Student: This site on the lipoprotein-anchoring transpeptidase ErfK/SrfK from Chitinivorax mixes greasy side chains with positively charged arginines and open loop backbone. How can a 74-residue minibinder cover the nonpolar surface while satisfying the polar groups around it?

The target is: MLTNTLKWLLLWTAPAMAAPDDWVRIDTGQQVLTVLSAQGEIRAQFADISIGRGGVTKVHYRGDHTTPLGEFHIVAIRRPHRYDAFYALDYPQPAHAALALADGKIQPATQARIARTKPFSLPPTDTPLGGGIGIHGIGRGSLAVHQAFNWTNGCVALTNAQLHELGHYIGVGTRVVIQE

The starting binder is: MELIPYTKEEITEIVKKFLEELKKTAEKRANEKFSKVLKEERMSEESQDIAQNTLYAEFAEQNGGDPKVYLDLQ

Modelled complex:
């Protein structure tokens, strides 16, 4: 009798949990988010994502409404959220700070503060490069707005349903690449 | 060329006119087209931010969803 119950319990283990090496690719030109295995196998794909209303950039500055290109990791997950859920990315990276320094936008001390952030940790958000870049839903917003416009201040937005499904594949530590 | 601050009423009128044109074309991701309108109006940066939020809020009002979501996109 117990053996039958144990068999059913094993069948109810959660499949499709985030594998340690699964990663996210965000193609801003096609506006598609893809979950990939380390071997390049597609686990999931979500079309019609929205980005910053200012488009993409190599370096995002506070208030410019752009989505930064680069390689990031998810460092926090916030639920509940006004946009349903929020997966925080570790923007800015040391490479962004180096470019901002070269452009005369930050001081060497500020570049050093960003560059010494521990891996997989949230960088300082009080610099001219700002912060608060992540992946989120539309919350109570409009699907029509989401489809017609890039409406965010720099984040990547999915529908709430897409975000819920994405949540099965990602977690703290997941690598995220934002590219053209 | 000097940039012009606009009142909320003036911004709303520009937004509504743009949305009427958008309906005719069924254009997706019309961001650059709207930005071009705001630049041609020589709108100040603060007025452009208000205009973007007003655009999304007005479109939500017309098509469903909570327009208040877009009024705090600071």
């Amino acid at each position: 009798m117990l053996t039958n119950t144990l068999k059913w319990l094993l069948l109810w283990t959660a499949p499709a949990m985030a594998a340690p090496d699964d990663w996210v690719r965000i193609d801003t030109g096609q506006q598609v988010l893809t979950v990939l295995s380390a071997q390049g196998e597609i686990r999931a794909q979500f079309a019609d994502i929205s980005i910053g209303r200012g488009g993409v950039t190599k370096v995002h500055y506070r208030g410019d409404h752009t989505t930064p290109l680069g390689e990031f990791h998810i460092v926090a997950i916030r639920r509940p959220h006004r946009y349903d859920a929020f997966y925080a990315l570790d923007y800015p990276q040391p490479a962004h700070a180096a470019l901002a320094l070269a452009d005369g936008k930050i001081q060497p001390a500020t570049q050093a503060r960003i560059a010494r952030t521990k891996p997989f940790s949230l960088p300082p958000t009080d610099t001219p490069l700002g912060g608060g870049i992540g992946i989120h839903g539309i919350g109570r917003g409009s699907l029509a707005v989401h489809q017609a416009f890039n409406w965010t201040n720099g984040c990547v937005a999915l529908t709430n349903a897409q975000l819920h499904e994405l949540g099965h594949y990602i977690g703290v530590g997941t690598r995220v690449v934002i590219q053209e | 060329m000097e940039l012009i601050p606009y009142t909320k009423e003036e911004i709303t009128e520009i937004v509504k006119k743009f949305l009427e044109e958008l309906k005719k074309t069924a254009e997706k991701r019309a961001n650059e087209k709207f930005s071009k309108v705001l630049k041609e109006e020589r709108m100040s940066e603060e007025s452009q931010d208000i205009a973007q939020n007003t655009l999304y809020a007005e479109f939500a009002e017309q098509n469903g969803g909570d327009p208040k979501v877009y009024l705090d996109l600071q």

Tutor: We can examine that through mutations in the binder, each set compared with the running best. All structures and outcomes here are computed, with the effects of mutations inferred from predicted complexes rather than measured.

Student: What does L22N/D49L do in the first round?

Tutor: Predicted affinity falls sharply. Asp49, on the binder's third helix, forms a salt bridge with the target's Arg53; leucine gives that up and rests against the target's His65. Asn22, in the first helix, loses leucine's faint touch on target Phe149. Binder Gln52 gains a hydrogen bond to that arginine, which may be a poor substitute for a charge pair.

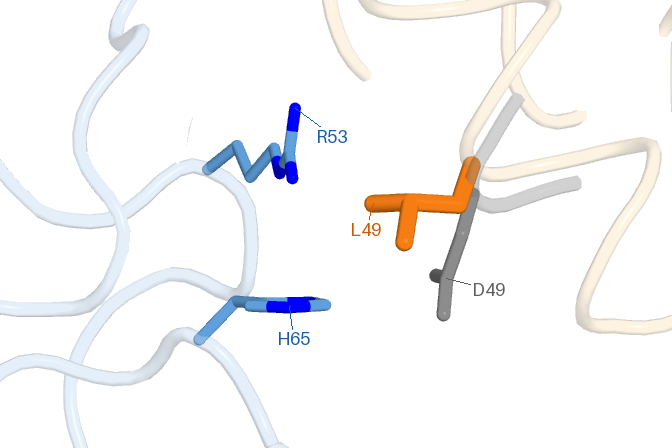
D49L beside target Arg53 and His65, with the old side chain gray, the new one orange and target residues blue. Each close-up shows one of several predicted models, with close polar atoms joined by dashes; the description keeps to bonds found in a majority of the models.

Student: And F59A/D72P?

Tutor: The pair is predicted to diminish binding greatly. Binder Phe59 normally covers the target's Ala144, Val145, Ala148 and Phe149, while Asp72 pairs with target Arg82. Alanine removes the ring and proline the charge, so either could matter. The variant has no reliable placement, leaving its contacts unknown.

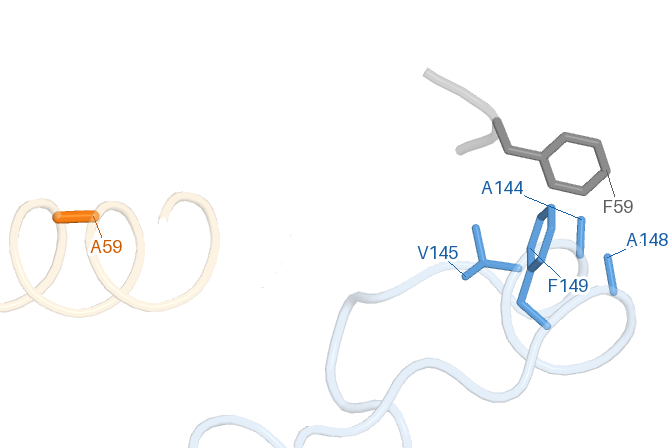
F59A, overlaid on the earlier pose, with target Ala144, Val145, Ala148 and Phe149.

Student: How about D49T/D66W/V69Y?

Tutor: That is expected to be a much weaker binder, with no trustworthy pose. It removes the acids that pair with the target's Arg53 and Arg140. It also puts a large ring where binder Val69 fits against target Arg140 and Gly141, so lost charges and crowding are both plausible causes.

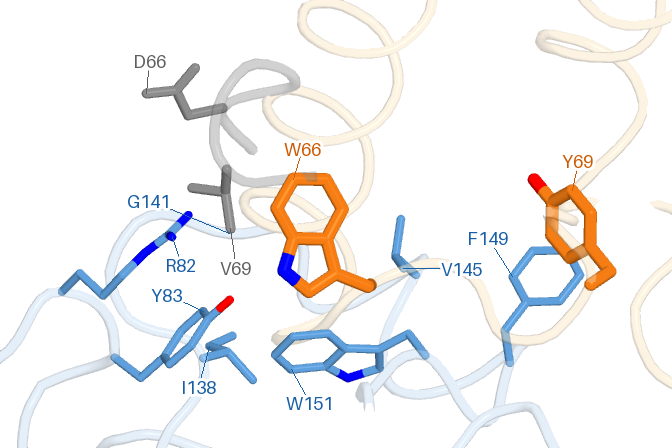
V69Y and D66W, overlaid on the earlier pose, near target Arg82, Gly141 and Trp151.

Student: What happens with L55I/D72Y?

Tutor: It is computed to be strongly unfavorable, and the binder's position becomes uncertain. Leu55 lies against the target's Phe149, and isoleucine, branching nearer the backbone, may fit that spot less well. Tyrosine also cannot reproduce Asp72's salt bridge to target Arg82.

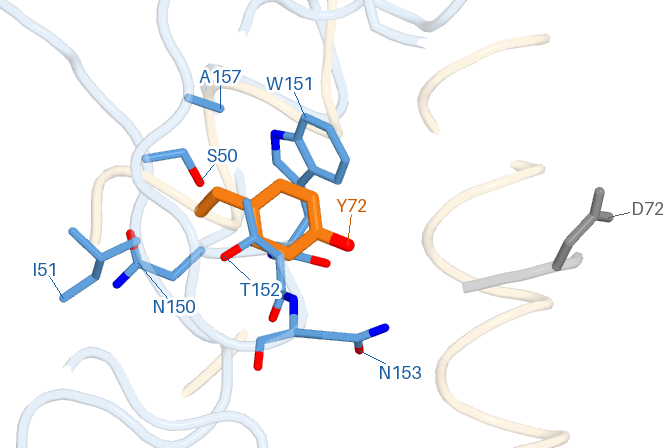
D72Y, overlaid on the earlier pose, with target residues including Asn150, Trp151 and Asn153.

Student: What about N31Q/D49S?

Tutor: Predicted affinity drops steeply. In the binder's second helix, Gln31 keeps asparagine's hydrogen bond to the backbone of target Asn150, but leans on the target's Arg53 instead of Phe149. Ser49 offers that arginine a neutral hydrogen bond in place of a salt bridge. Binder Arg29 gains a bond to target Asn150, apparently too little to compensate.

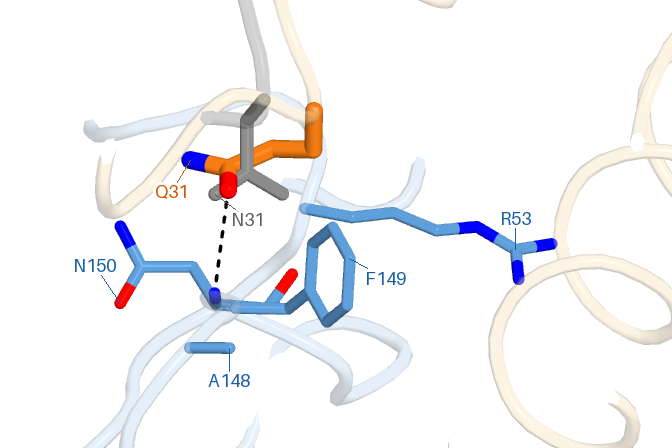
N31Q with target Arg53, Ala148, Phe149 and Asn150.

Student: How does R29L/N31L/N63M fare?

Tutor: It is predicted to diminish binding severely, and no dependable complex emerges. From a binder loop, Arg29 hydrogen-bonds to the target's backbone at Asp48, Ile49, His146 and Phe149. Leucine side chains can replace neither those bonds nor the one from Asn31, a likely cost. Methionine's effect where Asn63 meets target Ala144 cannot be separated out.

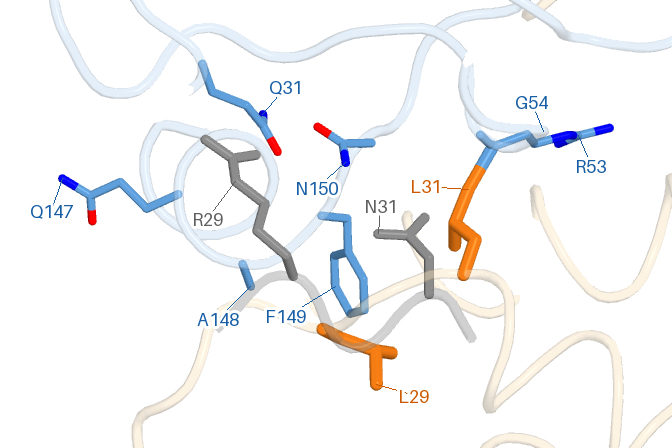
R29L and N31L with target residues including Ala148, Phe149 and Asn150.

Student: And L19Y/A60S?

Tutor: This is expected to be a far weaker binder, with an unresolved pose. Binder Leu19 has no lasting target contact, and Ala60 only grazes the target's Ser142 and Val145, so the contacts do not explain it. The binder's own fold might be disturbed.

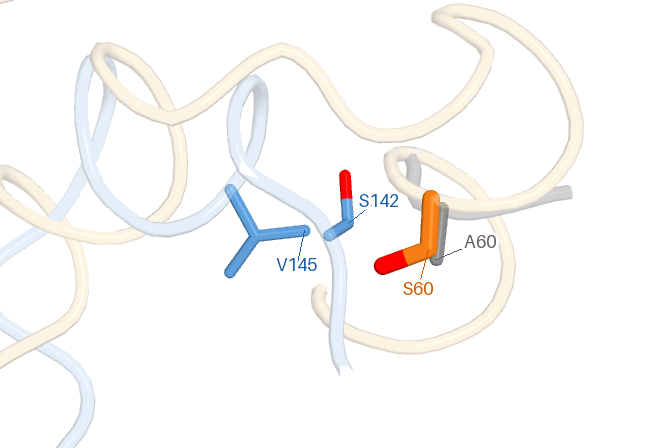
A60S, overlaid on the earlier pose, with target Ser142 and Val145.

Student: What comes of A30L/L55F/Y56E?

Tutor: The set is computed to be highly unfavorable, without a credible pose. Binder Tyr56 lies against the target's Arg53, Val145, Phe149 and Trp151, so glutamate puts a charge into largely nonpolar surroundings. Binder Ala30 and Leu55 both touch that phenylalanine, and enlarging them could crowd it.

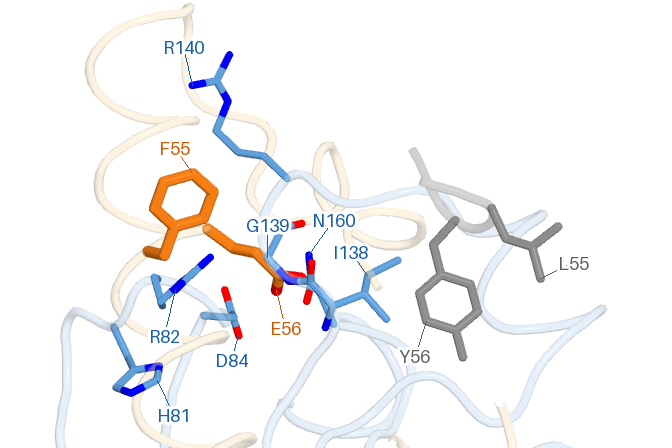
Y56E and L55F, overlaid on the earlier pose, near target Arg82, Ile138 and Arg140.

Student: What does Q52N/Y70F give?

Tutor: Predicted affinity falls a long way, and the placement is doubtful. Tyr70, in the binder's fourth helix, contacts the target's Gly141, Ser142, Val145 and Trp151 and hydrogen-bonds to the Ser142 backbone. Phenylalanine lacks the hydroxyl for that bond. However, shortening Gln52 may also cost its contact with target Arg53.

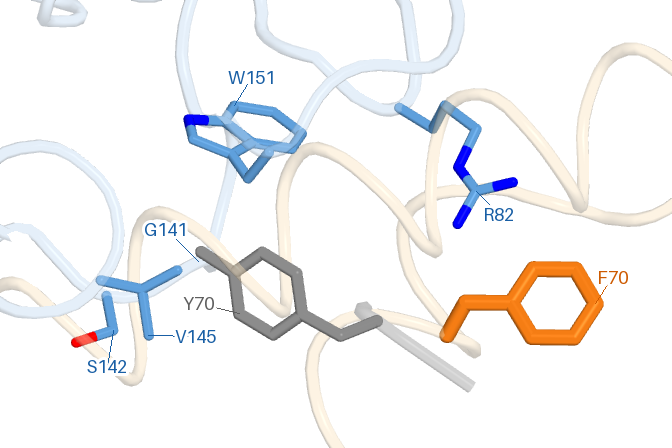
Y70F, overlaid on the earlier pose, with target Gly141, Ser142, Val145 and Trp151.

Student: And A60G/D66H/L73I?

Tutor: These are predicted to diminish binding markedly, leaving no clear pose. Histidine removes Asp66's negative charge beside the target's Arg140, and isoleucine reshapes the side chain resting on target Trp151. Glycine could also loosen the binder's third helix.

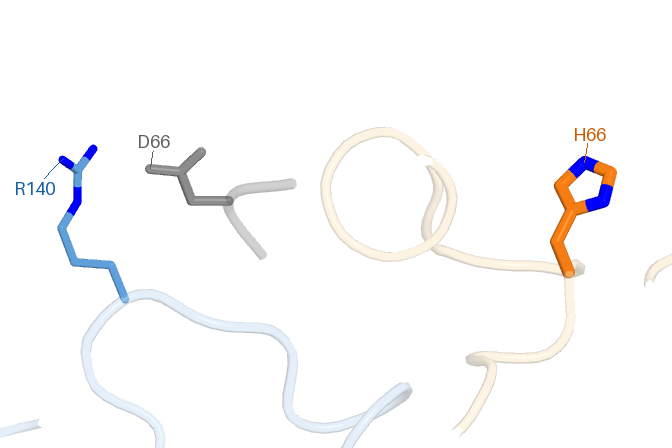
D66H, overlaid on the earlier pose, with target Arg140.

Student: How does G64H/L73Y turn out?

Tutor: It is expected to be a much weaker binder, and its docking is uncertain. Binder Gly64 makes a backbone hydrogen bond to the target's Ser142, perhaps using a loop shape that glycine adopts most easily. Tyrosine may be too bulky for Leu73's place against target Trp151.

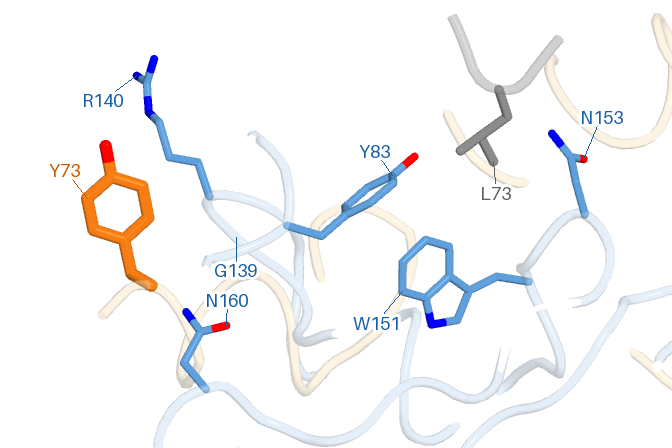
L73Y, overlaid on the earlier pose, near target Tyr83, Trp151 and Asn153.

Student: What about L22W/Y70S?

Tutor: Predicted affinity plunges, with no convincing arrangement of the chains. Serine has a hydroxyl but lacks the reach of Tyr70 and its ring against the target's Val145 and Trp151. Tryptophan adds considerable bulk where binder Leu22 only brushes target Phe149. Either could be responsible.

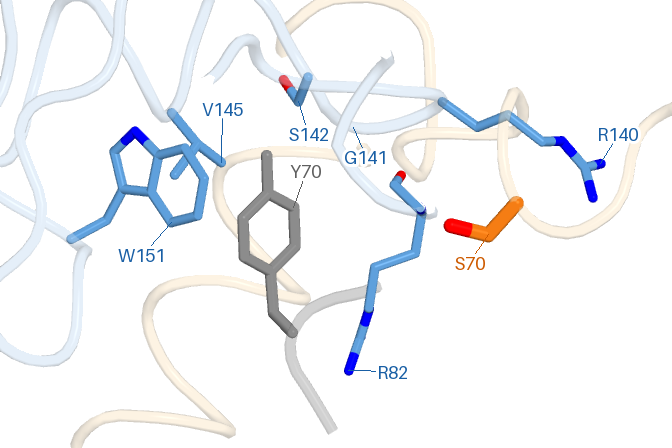
Y70S, overlaid on the earlier pose, with target Ser142, Val145 and Trp151.

Student: And D66Y/Y70F/Q74R?

Tutor: The combination is computed to be very unfavorable and cannot be placed reliably. It removes the acid facing the target's Arg140 and the hydroxyl facing its Ser142. Binder Gln74 bonds to target Asn153 through its backbone, which arginine could preserve, but the added positive charge may suit this arginine-bearing surface poorly.

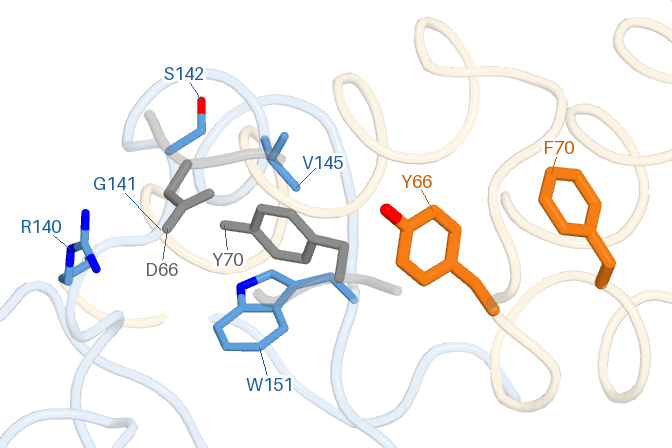
Y70F and D66Y, overlaid on the earlier pose, with target Arg140, Ser142 and Trp151.

Student: What does Q52W/F59Y do?

Tutor: It is predicted to boost binding, and becomes the running best. Trp52 lies against the target's Arg53 as glutamine did, and its broad ring may favor a cation–π interaction. Tyr59 keeps phenylalanine's contacts with target Ala144, Val145, Ala148 and Phe149. The gain comes although binder Asn53 loses its hydrogen bond to that arginine and binder Tyr56 stops touching it. Neither mutation can be credited alone.

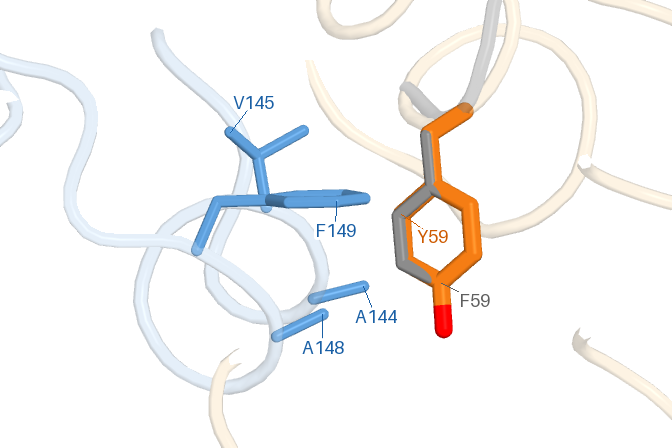
F59Y with target Ala144, Val145, Ala148 and Phe149.

Student: Carrying those forward, what does K28R/R29E do?

Tutor: Predicted affinity falls heavily. Glu29 makes no lasting contact, surrendering arginine's hydrogen bonds to the target's backbone, probably because an acid cannot donate to carbonyl oxygens. Arg28, like the lysine before it, only skims the target. Binder Ala30 and Gly64 lose their backbone bonds too, and binder Asn31 leaves target Phe149 while gaining a bond to the backbone of target Arg53.

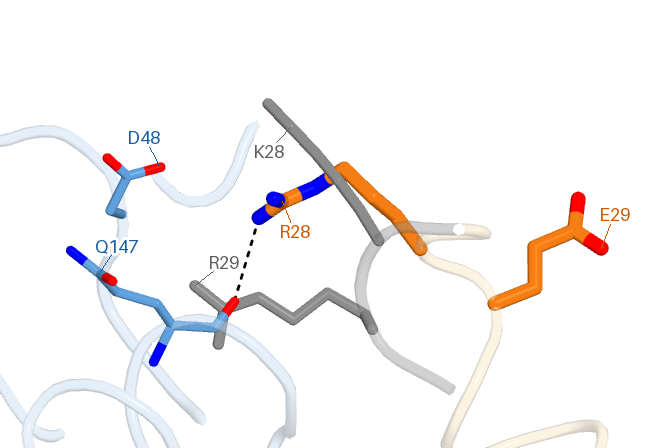
R29E and K28R, with the old binder overlaid on the new pose, near target Asp48 and Gln147.

Student: And N31Q/D66A?

Tutor: That is expected to be a far weaker binder. Ala66 only grazes the target's Arg140, losing both the salt bridge and the backbone hydrogen bond. Gln31 again holds target Asn150 but leaves Phe149. Binder Ala30 loses its contacts, and Arg29 trades its bond to target Asp48 for one to Ser50, suggesting that the longer glutamine may shift this loop.

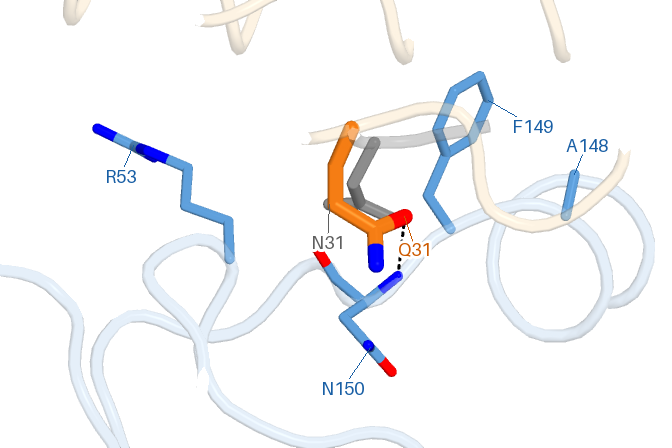
N31Q with target Arg53, Ala148, Phe149 and Asn150.

Student: How about A26K/Y56F/K68S?

Tutor: Predicted affinity rises, making this the running best. Phe56 gives up tyrosine's hydrogen bond to the backbone of target Asn150, keeps the target's Val145, Phe149 and Trp151 covered, and regains contact with its Arg53. Binder Asn31 gains a bond to that arginine's backbone. The ring thus seems more important than the hydroxyl here. Binder positions 26 and 68 have no stable target contact before or after, though they could contribute indirectly.

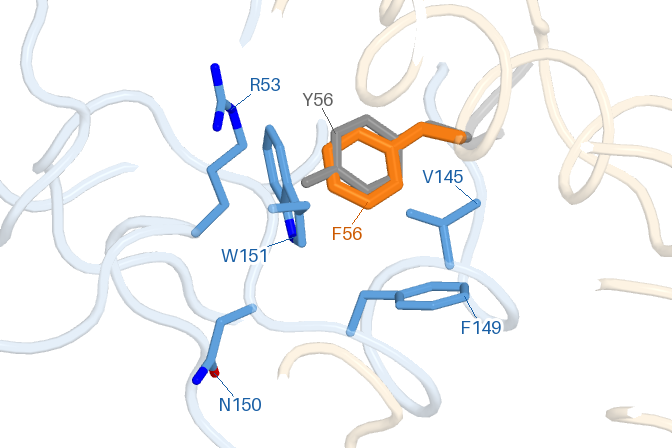
Y56F with target Arg53, Val145, Phe149, Asn150 and Trp151.

Student: Which design is best overall?

Tutor: The one carrying A26K/Q52W/Y56F/F59Y/K68S, which has a confidently modelled interface and is predicted to bind better than the start.

Its sequence is: MELIPYTKEEITEIVKKFLEELKKTKEKRANEKFSKVLKEERMSEESQDIAWNTLFAEYAEQNGGDPSVYLDLQ

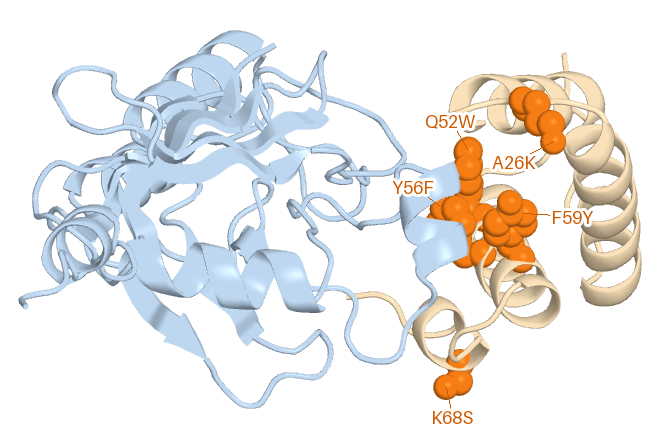
The final complex, target pale blue and binder pale orange, with side chains that differ from the start as orange spheres.

Student: So what does this target want from a binder?

Tutor: The predictions favor aromatic rings at binder positions 56, 59 and 70 over the target's nonpolar patch of Val145, Phe149 and Trp151, flanked by binder Leu55 and Leu73. Position 56 can do without a hydroxyl, whereas the predictions lean toward keeping it at 70.

Around that core, they favor binder Arg29 and Asn31 bonding to the target's backbone, and glycine at 64. Binder Asp49 and Trp52 face the target's Arg53, Asp72 pairs with its Arg82, and Asp66 sits against its Arg140, although that last salt bridge is absent from the final model.

Since every round changes several residues, these preferences are inferences. They argue against removing those acids, replacing Arg29, lengthening Asn31, swapping the core rings for small or charged side chains, or adding bulk at binder positions 30, 55, 69 and 73.